Reading the interface of a minibinder for an archaeal protein

The starting design is a helical minibinder of 71 residues. It rests its third and fourth helices, and the loop between them, against a molybdopterin dinucleotide-binding domain-containing protein from Candidatus Altarchaeales.

Target sequence, possibly one domain of the protein: MRMKLITARTLKQGMAMEESKISQTYQNICATGFLNEKDIAKSDMKEGELIKAKTAYGEVVVKCSKGVIDEGNLLIPMGPWANIIIGGNTNGTGMPDFKGIDVRISKTDEKILDVKEIIQKLKEK

Starting design: HYSREEVIRFLKRIRREGDFSPEQRQIIQEMIIDLQNGDIRNAEENFYRLLDFPFNDDILEIFEVLLEFFD

From binder helix 3, Y48 lies against the target's I22 and S23, L51 meets its Y26, P80 and V115, and D52 pairs with its R9. The binder's loop places F55 against target P80 and L122. On helix 4, F63 and L67 cover target I119, while E64 and the terminal D71 form salt bridges with target K123 and K116, respectively.

All structures and binding outcomes here are computed predictions, not laboratory measurements. Each variant makes one change to the working design, the best so far, and is judged against it.

What does R41K do on binder helix 3? It is predicted to be harmless. Arginine only grazes the target's E18, E19 and S20, and lysine makes no lasting contact, so there is probably little to lose. With no gain either, R41 stays.

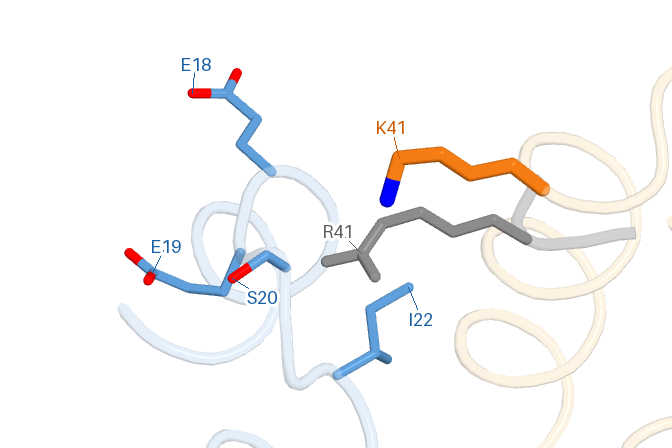
R41K near target E18, E19 and S20, with the old side chain in gray, the new one in orange and target residues in blue. In every panel, a dashed line is a polar contact in that particular model; the text goes by what most predictions agree on, which may be fewer bonds.

How does D52V, farther along helix 3, fare? This too is predicted to be harmless, and is not kept. Aspartate has a salt bridge to target R9 and hydrogen bonds to target Q13 and Y26, whereas valine simply leans on Q13. New contacts may compensate: binder D57 hydrogen-bonds to target N89, and binder L67 reaches target V115.

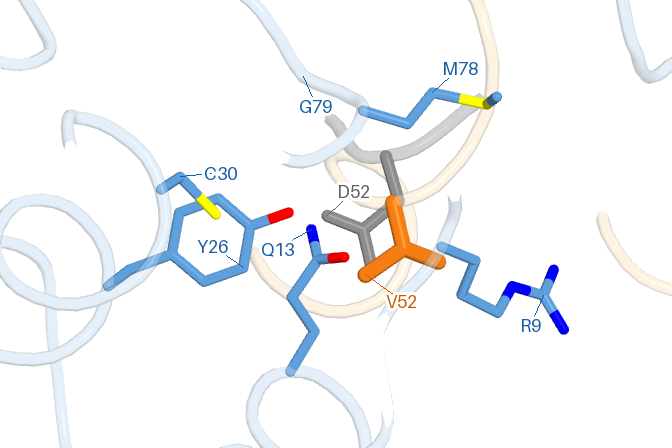
D52V with target R9, Q13 and Y26.

What follows from F55I in the binder's loop? The change is predicted to be helpful and enters the working design. Phenylalanine touches target P80 and L122, while isoleucine touches P80 and N83. The binder shifts, bringing its E44 against target I22. The smaller, branched side chain may allow a better seating while remaining hydrophobic.

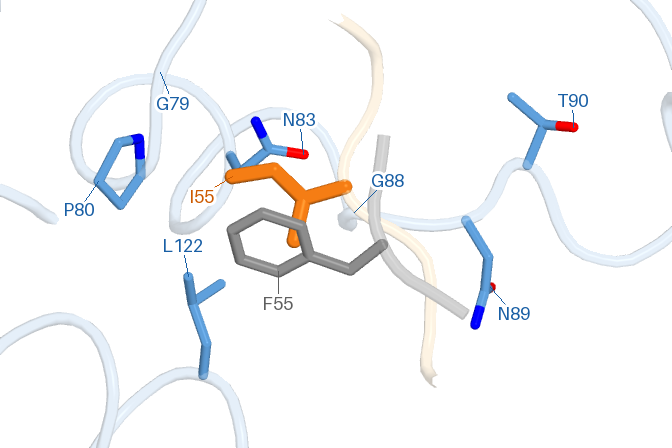
F55I among target P80, N83 and L122.

With I55 in place, what is the effect of D52H? It is predicted to be harmful, so D52 stays. Histidine rests on target Q13 and Y26 and hydrogen-bonds to the Q13 backbone, but loses the salt bridge to target R9. Valine gives up that bridge without penalty in the starting design, so the ring's bulk may matter more than the missing charge.

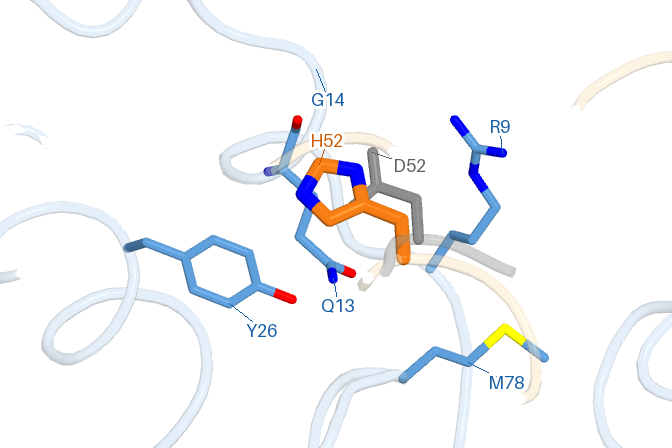
D52H beside target R9, Q13 and Y26.

How does E44Y on helix 3 compare? Tyrosine is predicted to be harmful and is set aside. Both side chains lie against target I22. Elsewhere, binder E23 gains a salt bridge to target R9, but binder R41 leaves I22 and binder D52 loses its hydrogen bond to target Q13. The large ring may unsettle its neighbors.

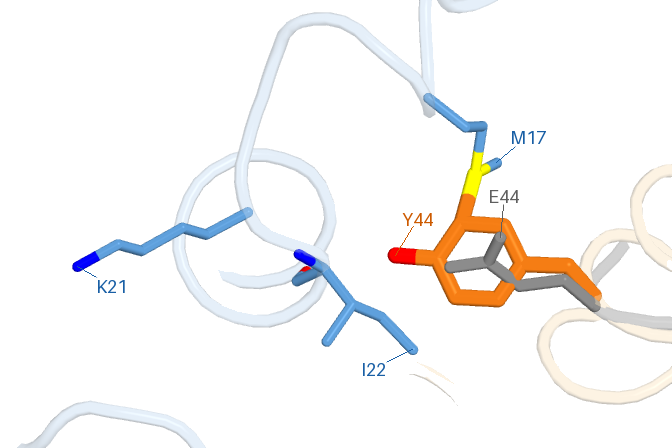
E44Y near target M17, K21 and I22, with the old binder laid onto the new pose.

What about I55L, which exchanges one isomer for another in the loop? It is predicted to be harmful, and I55 remains. Isoleucine fits against target P80 and N83, but the leucine variant cannot be placed reliably. Since the two are equal in size and similarly hydrophobic, the position of the branch probably matters.

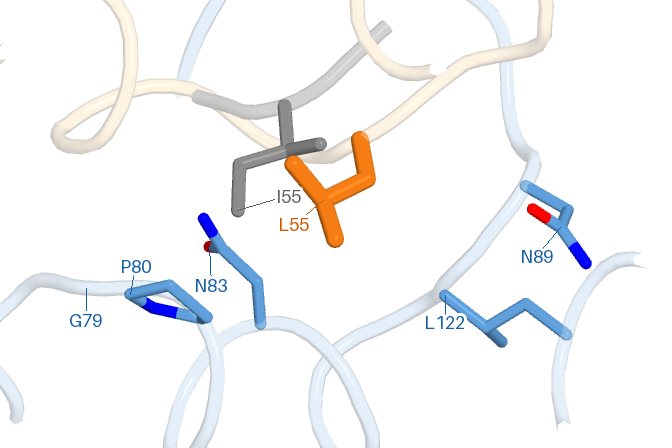
I55L with target P80, N83 and L122.

What happens when L60K puts a charge on helix 4? The change is predicted to be harmless, though it is not adopted. Leucine touches target I119 and L122, while lysine lies along target K123. As the binder shifts, its I55 leaves target P80 and N83, its E23 pairs with target R9, and its R41 hydrogen-bonds to the target backbone at A16 and E18. Gains and losses plausibly cancel.

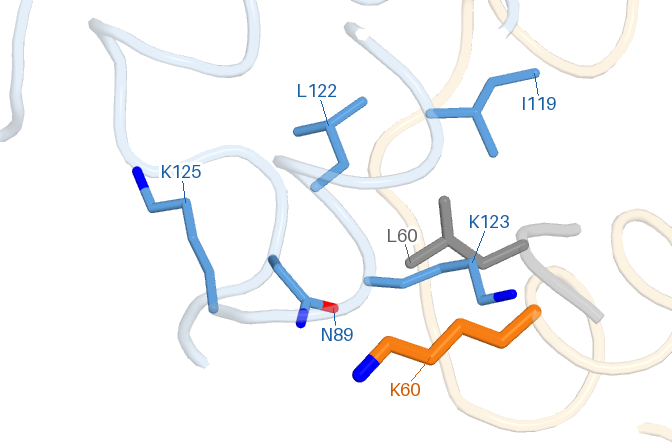
L60K near target I119, L122 and K123.

Where does E64Q, also on helix 4, leave the design? It is predicted to be harmful, so E64 stays. Glutamate forms a salt bridge with target K123, and with glutamine no dependable binding arrangement emerges. The amide is nearly the same shape but neutral, which suggests that the charge is what counts.

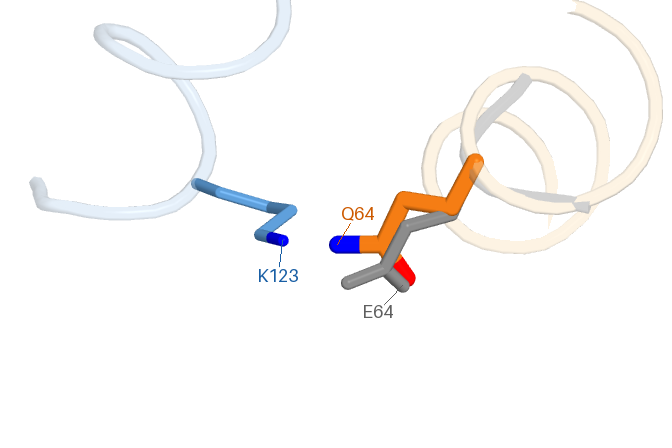
E64Q beside target K123, with the variant laid onto the earlier design's pose.

What does Y48N do on helix 3? Asparagine is predicted to be harmful, and Y48 is retained. Tyrosine spans the target's I22, S23, Y26 and V115, whereas the variant's placement is uncertain. A short polar side chain probably cannot cover this broad, largely hydrophobic patch.

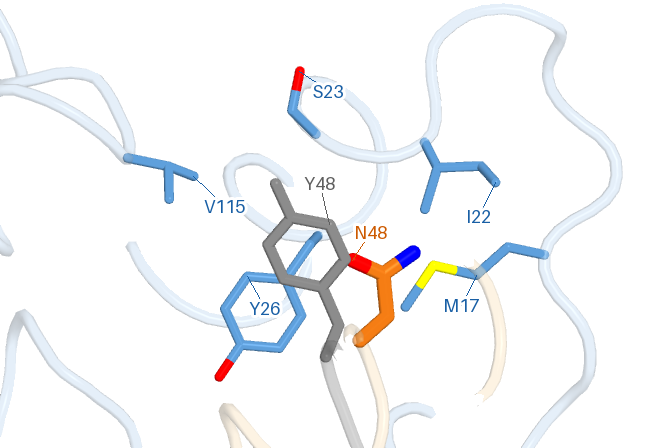
Y48N with target I22, S23, Y26 and V115, the variant laid onto the earlier design's pose.

How does helix 4 respond to L67F? This change is predicted to be harmful and is dropped. Leucine nestles against target K116 and I119. The phenylalanine variant has no trustworthy placement from which to read contacts, but a rigid ring may be too bulky for that space.

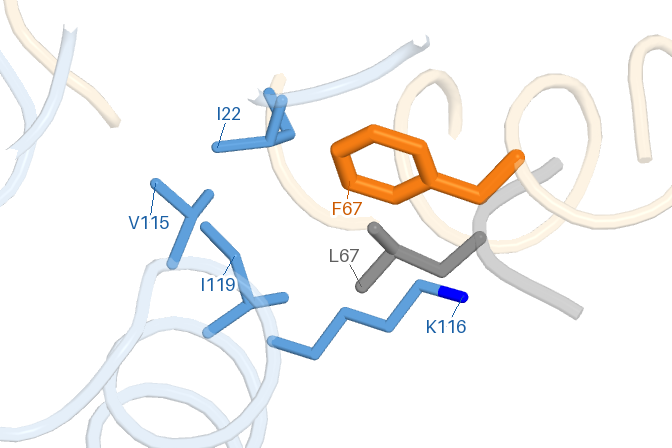
L67F among target V115, K116 and I119.

What comes of E45I on helix 3? It is predicted to be helpful and joins F55I in the working design. Glutamate only brushes target M17 and I22, while isoleucine settles against target M15, A16 and I22. Covering these nonpolar residues with a hydrophobic side chain is a likely source of the gain. The binder also shifts, so that its E23 pairs with target R9 and its R49 meets target K12, although its I55 leaves target P80 and N83.

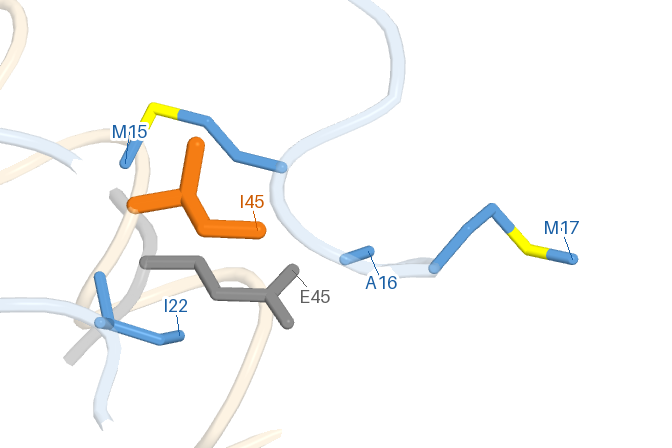
E45I with target M15, A16, M17 and I22.

What is the result of F63A, which removes a ring from helix 4? Alanine is predicted to be helpful and is carried forward. Phenylalanine touches target V115 and I119, and alanine keeps only I119. Binder Y48 and D52 lose backbone hydrogen bonds to target Y26, yet binder I55 now reaches target P80, N83 and L122. Less bulk here may let the loop settle onto the target.

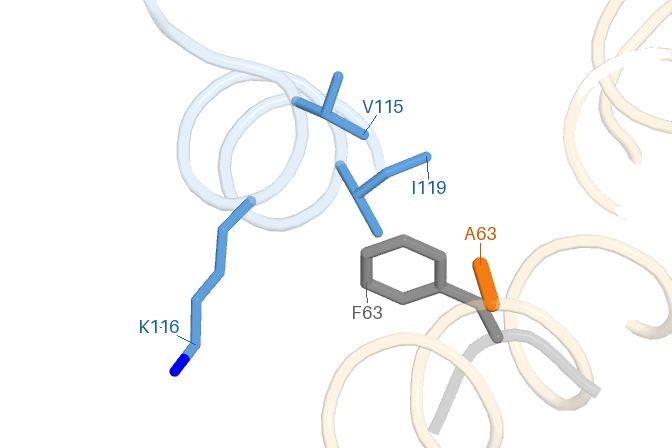
F63A near target V115, K116 and I119.

How does R41F fare in this working design? It is predicted to be harmless, and R41 stays. Arginine by now touches target I22 and hydrogen-bonds to the backbone of target E18. Phenylalanine rests on target A16 and I22, apparently an even trade of a hydrogen bond for nonpolar contact.

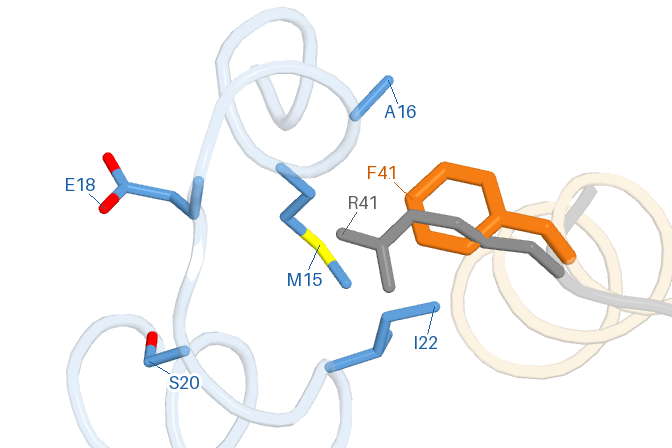
R41F beside target A16, E18 and I22.

What does A63K do on helix 4? Lysine is predicted to be very harmful, so A63 remains. Alanine sits against target I119, while the variant finds no reliable fit. A long, charged side chain would probably crowd this hydrophobic spot, and burying its charge would be costly.

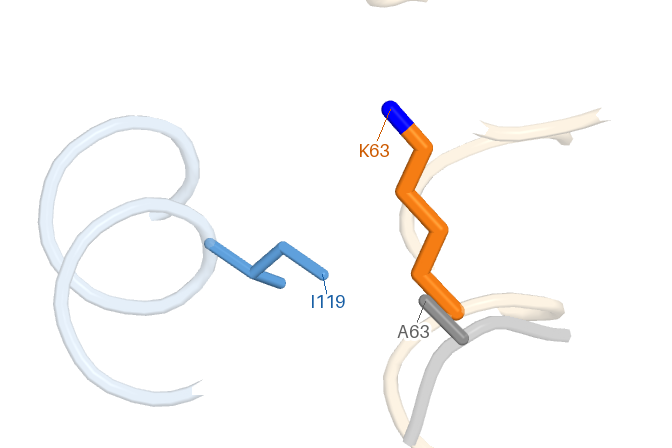
A63K next to target I119.

And E44Q, which turns an acid on helix 3 into an amide? It is predicted to be strongly harmful and is not kept. Glutamine touches target I22 as glutamate does, although binder I45 loses its contact with that residue. The contacts do not explain so large a drop.

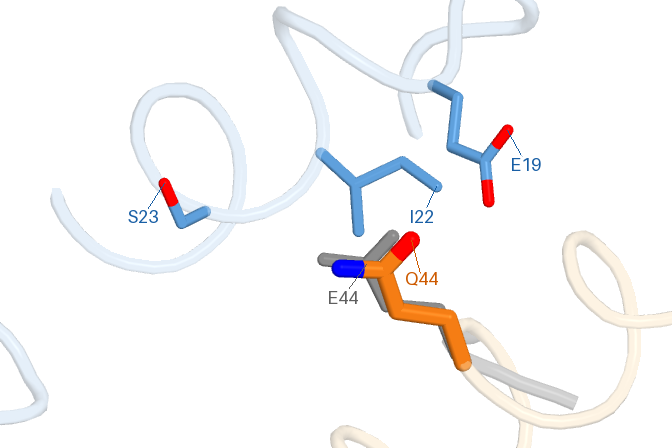
E44Q with target E19, I22 and S23.

What is the effect of R41V? Valine is predicted to be harmful, leaving the working design unchanged. It loses arginine's hydrogen bond to the target's E18 backbone and scarcely reaches target I22. It seems too short to offer anything in exchange.

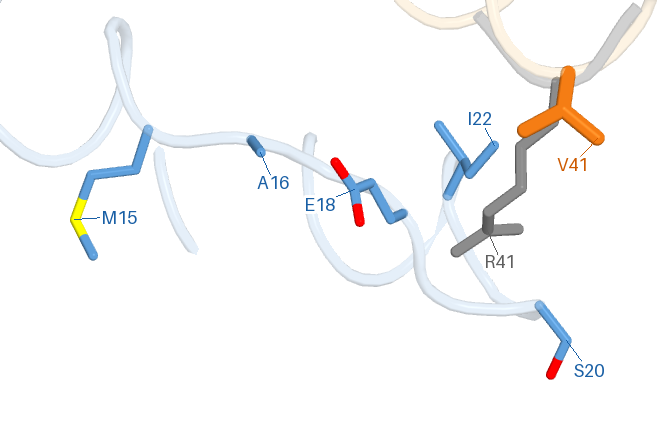
R41V near target A16, E18 and I22.

How does R41M compare? Methionine is predicted to be helpful and enters the working design. It gives up the hydrogen bond to target E18 but lies against target A16 and I22, while binder I45 gains contact with target K12. Phenylalanine reaches A16 and I22 without benefit, so methionine's flexibility may give it the better fit.

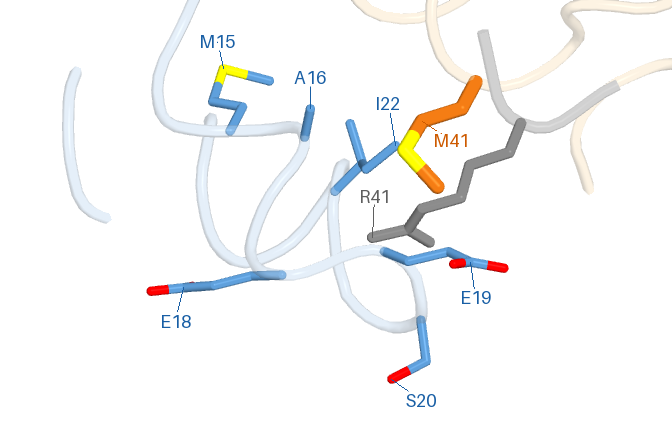
R41M among target M15, A16, E18 and I22.

What happens with Y48D on helix 3? It is predicted to be severely harmful, and Y48 stays. Tyrosine here covers target M15, I22, S23, Y26 and V115, and the aspartate variant cannot be positioned with any certainty. As with asparagine, the ring's broad surface is gone, and a charge facing this patch probably adds to the cost.

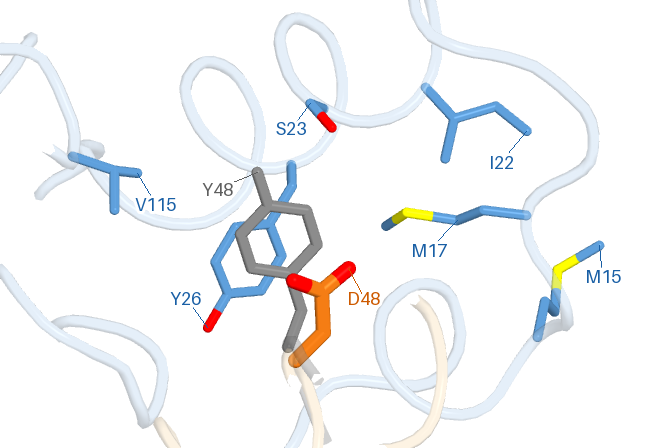
Y48D with target M15, I22, S23, Y26 and V115.

The best design overall carries R41M, E45I, F55I and F63A. It is predicted to bind far better than the starting design, and its interface is modelled with confidence.

Final design: HYSREEVIRFLKRIRREGDFSPEQRQIIQEMIIDLQNGDIMNAEINFYRLLDFPINDDILEIAEVLLEFFD

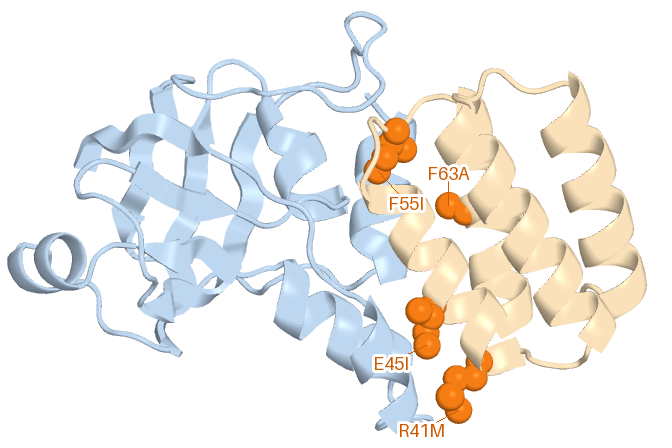
The whole final complex, with the target in pale blue, the binder in pale orange and the side chains that differ from the start as orange spheres.

What, then, does this target want from a binder? Along helix 3, the predictions favor hydrophobic cover for the target's M15, A16, I22 and Y26, supplied by a flexible methionine at binder position 41, isoleucine at 45 and the broad ring of Y48. In the loop, they favor isoleucine at 55 over phenylalanine or leucine, facing target P80, N83 and L122. On helix 4, they favor a small alanine at 63 and leucine at 67, both against target I119.

Around this core, the predictions favor glutamate at binder position 64, opposite target K123, and at 44, where the reason is unclear. In the final model, binder E23, D52 and D71 also pair with target R9, K12 and K116, respectively, so acids complement the target's basic residues. Not every contact appears essential, since valine at binder position 52 and lysine at 60 are each tolerated in an earlier working design.

The predictions weigh most heavily against aspartate at binder position 48, lysine at 63 and glutamine at 44. They also disfavor asparagine at 48, glutamine at 64, a short valine at 41, and the rings tried at 44, 52 and 67.